Interviewer: How does the starting design, a 72-residue minibinder, sit on its target, a Streptomyces CMP/dCMP-type deaminase domain-containing protein?

Target: MGILDVGGDQLPMISGPGGQSGLLKNLPGRIKANAEHVETHAAAFLRMNPGVRKAMLYIDYPTGACGACRSTLPDMLPEGAQLWVISPRKTEKFVGLPD

Starting design: GSALSAEEQRIQAELIRVMFRIMARWAAGNKKLTKEEKAELRRLLREAREVGSDSEGLAMAAAMARRMLANA

The two are predicted to dock like this:
């Protein structure tokens, strides 16, 4: 579960095999195992909304982004987009790499 | 990224917990904050100021909490 904060609007993010994860299968470095995670859905949202350059993702998982998401978020995010993942114990910042 | 102290972790964790409770109720159609939620957010915001944190995540959580209070 997560909350995506984009420019002051708060959007609930639900893990699972939803339609947002399907948008990422056309991206370089597609990662099927991560497709259901809220981090992946957040990246898909930013790709669908390229005018949004900065977002904060709050998650309830205490230790932060999963290891696979941590290693792949720079590839999943649009180039130059900034995502902070904020968990109970950790804050992590990711910046999208060029495609 | 910076490591959070135990006090910073506690404040951030409590902010997240309260915000998730609020968002679950907002998703059900009730956008008002309860008296208890307002009190919790105000206490946590005071604690976040007093700890003197350099954490971006705690600052962002506090800013979101302030926006929730303003929208009440």
């Amino acid at each position: 579960m997560g909350i995506l904060d984009v420019g002051g609007d708060q959007l609930p993010m639900i893990s699972g095999p939803g339609g947002q994860s399907g948008l990422l299968k056309n991206l370089p470095g597609r990662i099927k195992a991560n497709a259901e995670h809220v981090e992946t859905h957040a990246a898909a949202f930013l790709r669908m909304n390229p005018g949004v350059r900065k977002a904060m993702l709050y998650i309830d998982y205490p230790t932060g982004a999963c290891g696979a998401c941590r290693s792949t978020l720079p590839d999943m995010l649009p180039e130059g987009a900034q995502l902070w993942v904020i968990s109970p114990r950790k804050t992590e910042k990711f910046v999208g790499l060029p495609d | 990224g910076s490591a959070l102290s135990a006090e910073e972790q506690r404040i951030q964790a409590e902010l997240i917990r309260v915000m998730f409770r609020i968002m679950a109720r907002w998703a059900a159609g009730n956008k008002k904050l309860t008296k208890e939620e307002k009190a919790e957010l105000r206490r946590l915001l005071r604690e976040a100021r007093e700890v003197g944190s350099d954490s971006e995540g705690l600052a962002m959580a506090a800013a979101m909490a302030r926006r929730m209070l303003a929208n009440a």

Designer: All structures and binding effects here are computed, not measured. Helix 1 lays I16 against target I86, S87 and P88, and F20 and M23 around target I3. From helix 3, E56 and M60 meet target W84, M64 covers target Y58, and R67 forms a salt bridge with target D5.

Interviewer: What do binder substitutions A13G, I16E, F20M and A61L do?

Designer: They are predicted to destabilize the complex severely, leaving no reliable pose. Glutamate may bury a charge where I16 meets target I86 and P88.

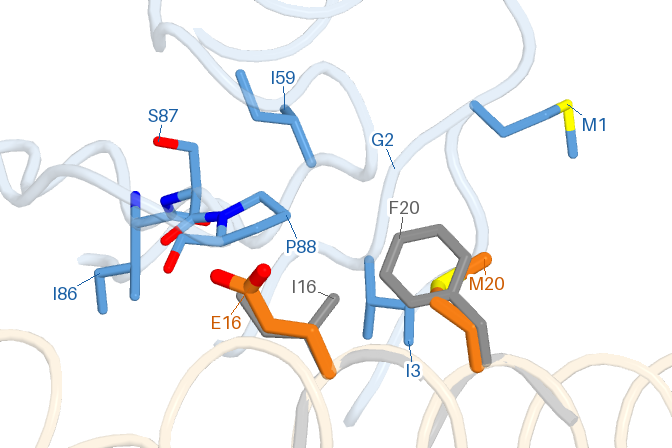
F20M and I16E overlaid on the earlier pose near target I3 and P88, with old side chains gray, new ones orange and target residues blue. Here and below, any dashes link polar atoms that lie close in one sampled model; only those that persist from model to model count as bonds in the text.

Interviewer: And F20L, W26R, S55D and M64L?

Designer: Predicted affinity rises, making this the best design so far. L20 keeps target M1, G2, I3 and D60 but leaves Y58 and I59; L64 keeps target Q10 and Y58. Binder A24 gains target M1, while positions 26 and 55 remain peripheral. These contacts don't explain the gain.

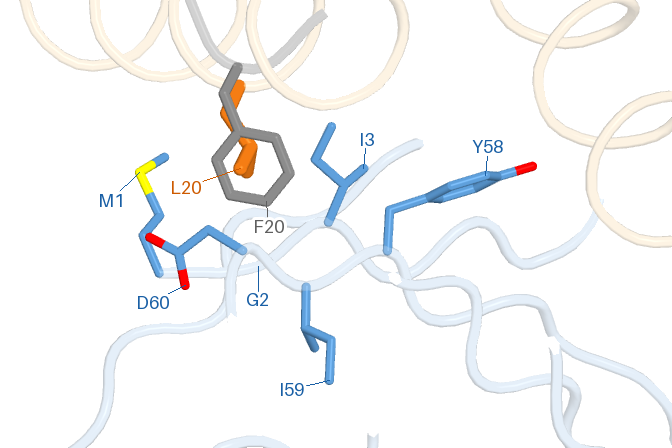
F20L beside target M1, I3, Y58 and D60.

Interviewer: Building on that, Q9L, A13S, M23L and E56D?

Designer: Computed binding drops sharply. The first three keep their partners, but D56 loses glutamate's hydrogen bond and packing with target W84, perhaps because aspartate is too short.

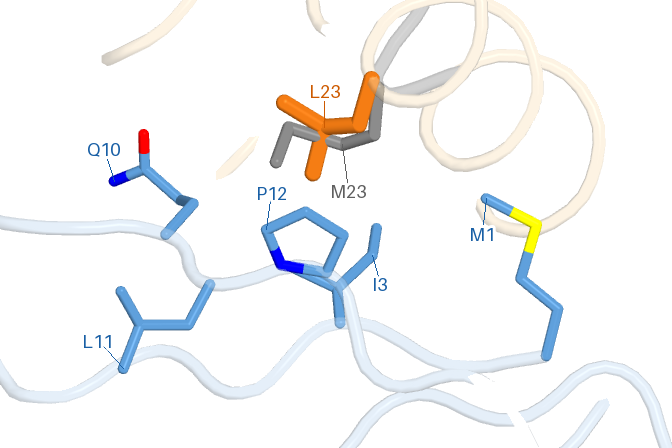
M23L beside target I3 and Q10.

Interviewer: What about I16V, L20K, A24L and R26L?

Designer: Predicted affinity falls steeply. K20 gains a salt bridge with target D60, but the smaller V16 loses its packing against target I86, S87 and P88, a plausible cause.

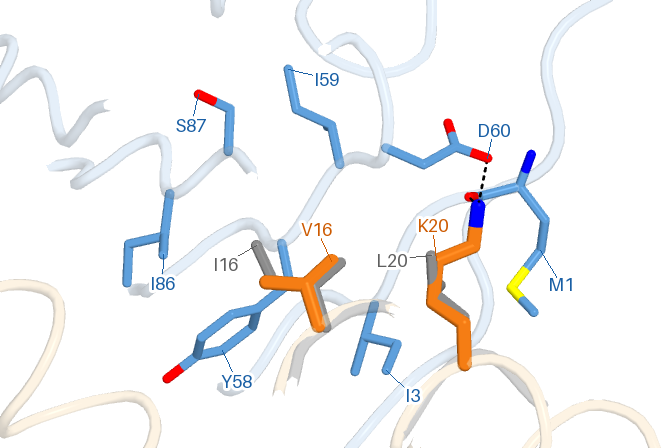
L20K and I16V near target M1, D60 and I86.

Interviewer: I16D, M23R and E56Y?

Designer: These are predicted to weaken binding greatly. No dependable pose emerges, though putting charges at two hydrophobic contacts, binder I16 and M23, is probably costly.

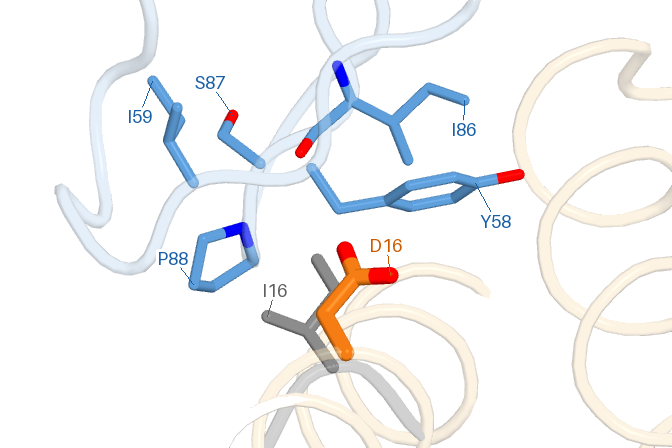
I16D overlaid on the earlier pose near target I86 and P88.

Interviewer: How do Q9N, A24E, L64Y and R67I fare?

Designer: Computed binding goes far down, and the placement is uncertain. Isoleucine cannot replace arginine's salt bridge to target D5, and tyrosine may crowd target Q10 and Y58.

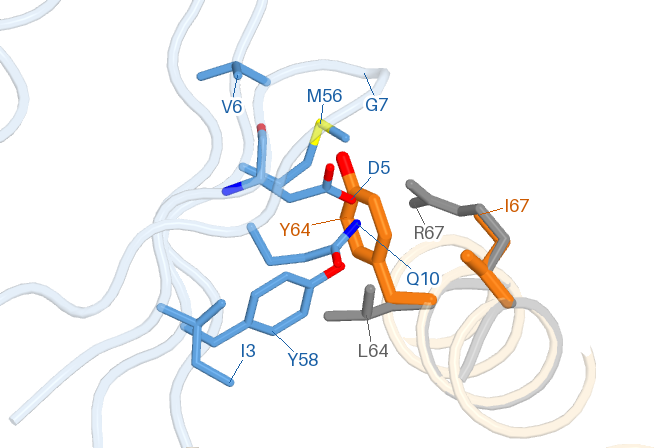
L64Y and R67I overlaid on the earlier pose near target D5, Q10 and Y58.

Interviewer: And D55L, L58H and L64F?

Designer: They are predicted to destabilize the complex greatly. F64 adds target I3 to leucine's partners, and the other two hardly engage the target, so the contacts leave the loss unexplained.

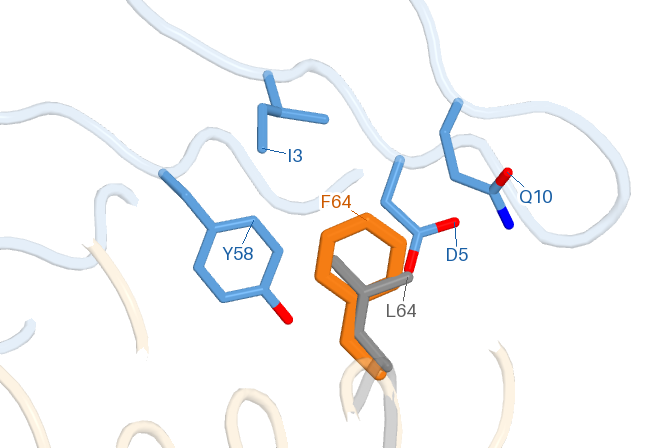
L64F beside target I3, Q10 and Y58.

Interviewer: What follows from L4E, M23L, A61V and R67K?

Designer: A large fall in predicted affinity. K67 still pairs with target D5, but L23 loses target Q10, and binder M60 loses target M56. The bulkier V61 now presses against target Y58 and may shift the helix.

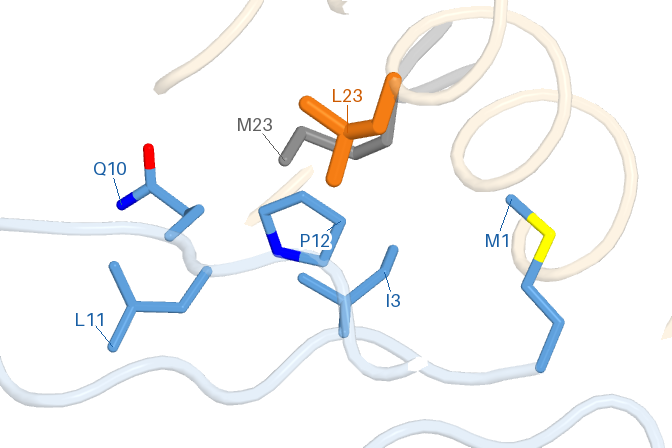
M23L near target I3, Q10 and P12.

Interviewer: Q9M, L20E and E56Y?

Designer: Computed binding plunges, with no trustworthy pose. E20 may repel target D60, which leucine contacts, and tyrosine may not reproduce glutamate's hydrogen bond to target W84.

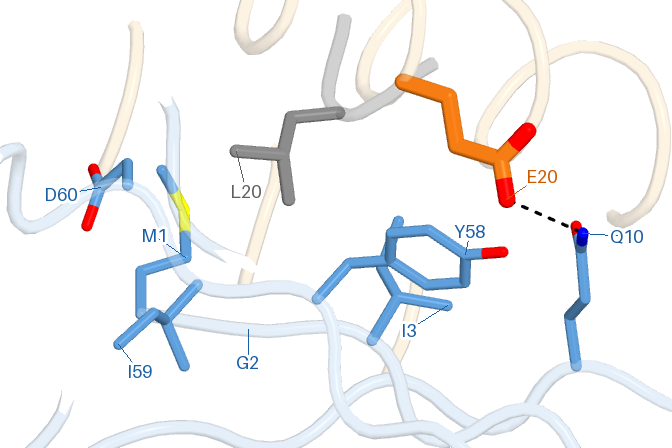
L20E near target M1, I3 and D60.

Interviewer: What about Q9L, A13L and E56F?

Designer: This set is predicted to weaken binding severely, and its position is unresolved. Leucine may be too large where A13 meets target P88, and phenylalanine lacks the oxygen that accepts a hydrogen bond from target W84.

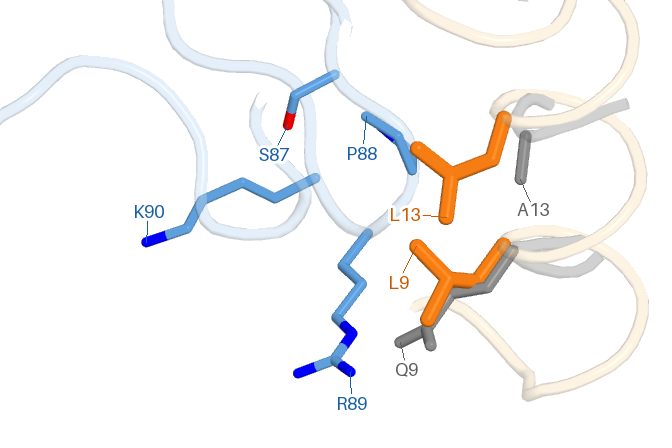
Q9L and A13L overlaid on the earlier pose near target P88 and R89.

Interviewer: And Q9V, Q12K and L20K?

Designer: Computed binding goes up, giving a new best design so far. V9 and K12 both gain packing against target P88, and K12 hydrogen-bonds to the target backbone at K90 as well as S87. K20 adds a salt bridge with target D60 and a hydrogen bond to target M1's backbone. Lysine plausibly suits both sites, since its long stem can pack while its tip bonds. L20K also appears in an earlier, poorer design, so it guarantees nothing alone.

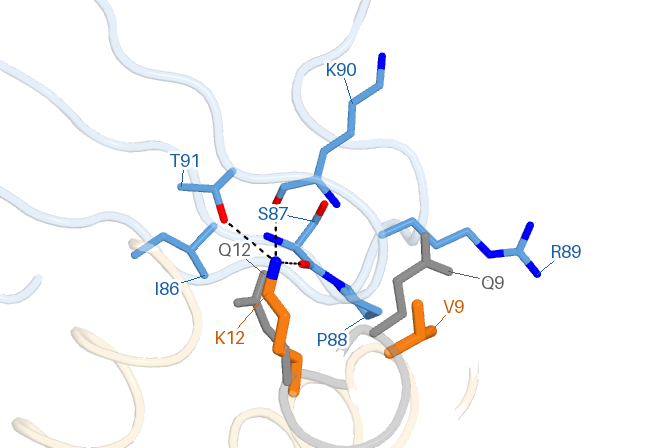
Q12K and Q9V beside target S87, P88, R89 and K90.

Interviewer: From that design, K12W, M19S and A61I?

Designer: Predicted affinity falls heavily, without a credible pose. Tryptophan is unlikely to reproduce K12's hydrogen bonds, and isoleucine may not fit where A61 meets target Y58.

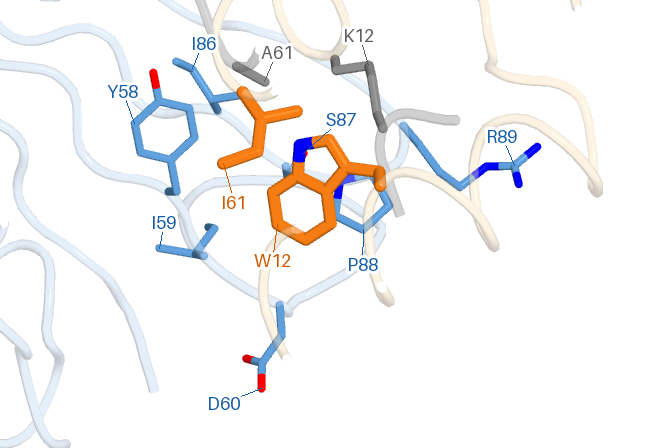
K12W and A61I near target Y58, S87 and P88.

Interviewer: K12Y, M23D, E56Q and M60L?

Designer: Together they are predicted to destabilize the complex badly, leaving the contacts unknown. Aspartate seems ill suited to M23's largely nonpolar patch, and branched leucine may not match M60's fit against target M56, W84 and I86.

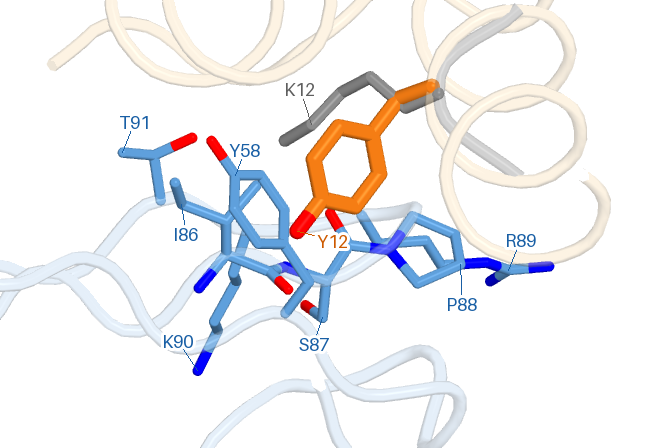
K12Y overlaid on the earlier pose near target S87, K90 and T91.

Interviewer: How do V9T, I16V, K20W and M23W fare?

Designer: Computed binding goes down substantially. Both tryptophans find contacts, but the salt bridge to target D60 disappears. V16 retains only target Y58 and T9 loses target R89, suggesting that helix 1 sits less snugly.

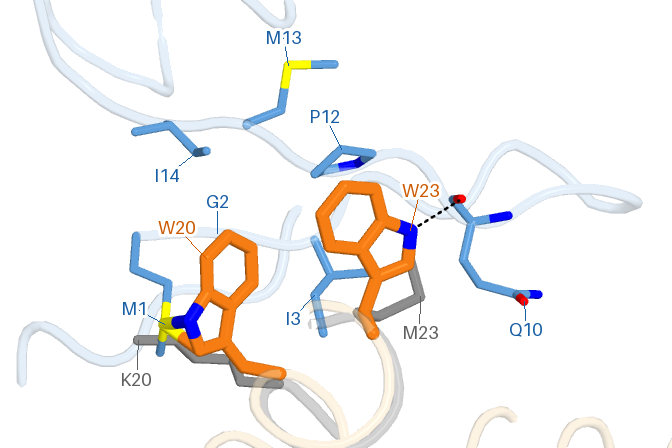
K20W and M23W near target M1, I3, Q10 and P12.

Interviewer: And K12Q, K20M, T34S and L64A?

Designer: Predicted affinity falls, though less drastically. Q12 lacks lysine's hydrogen bonds to target K90 and T91, M20 cannot form the salt bridge with target D60, and A64 gives up packing against target D5 and Q10. New contacts, such as M20 with target Y58 and I59, may partly compensate. Binder position 34 stays off the interface.

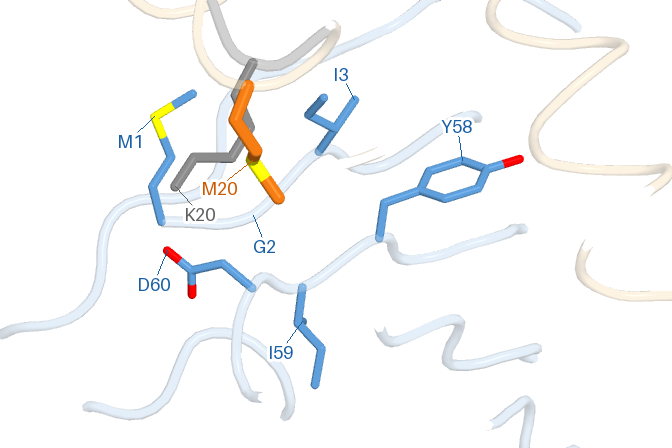
K20M beside target M1, Y58, I59 and D60.

Interviewer: What about K20R, M23S, A61V and R67M?

Designer: They are predicted to weaken binding greatly. R20 preserves the salt bridge with target D60, but M67 loses the one with target D5. Small S23 sheds methionine's broad packing, and V61 loses the backbone hydrogen bond to target Y58. Any of these could contribute.

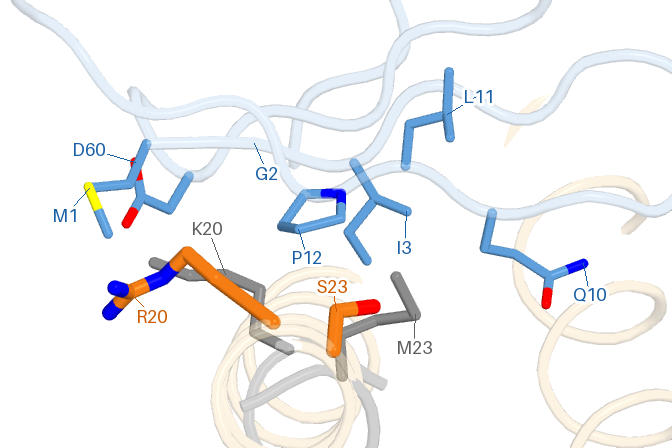
K20R and M23S near target I3, Q10, P12 and D60.

Interviewer: Which design comes out best overall?

Designer: The one carrying Q9V, Q12K, F20K, W26R, S55D and M64L. Its predicted binding is far stronger than the starting design's, and its interface is modelled with confidence.

Final design: GSALSAEEVRIKAELIRVMKRIMARRAAGNKKLTKEEKAELRRLLREAREVGSDDEGLAMAAALARRMLANA

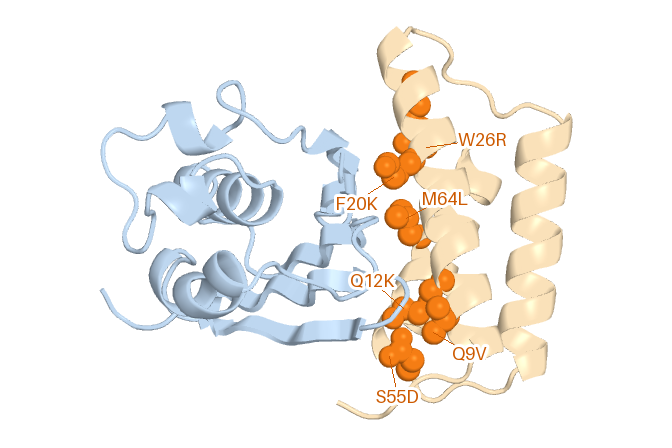
The whole final complex, with the target pale blue, the binder pale orange and side chains that differ from the start as orange spheres.

Interviewer: So what does this target want from a binder?

Designer: The predictions favor a hydrophobic center bordered by well-placed polar groups, although grouped substitutions make each residue's role an inference. Binder I16, M23, M60 and L64 supply the packing, with V9 against target P88 and small alanines at 13 and 61. Long, positive K20 and R67 pair with target D60 and D5, K12 bonds to the target backbone at S87 and K90, and E56 reaches target W84. The predictions disfavor acidic residues at binder positions 16, 20 and 23, shortening I16, enlarging A13 or A61, aromatics at 12 or 64, replacing E56 or M23, and removing the charge at 67.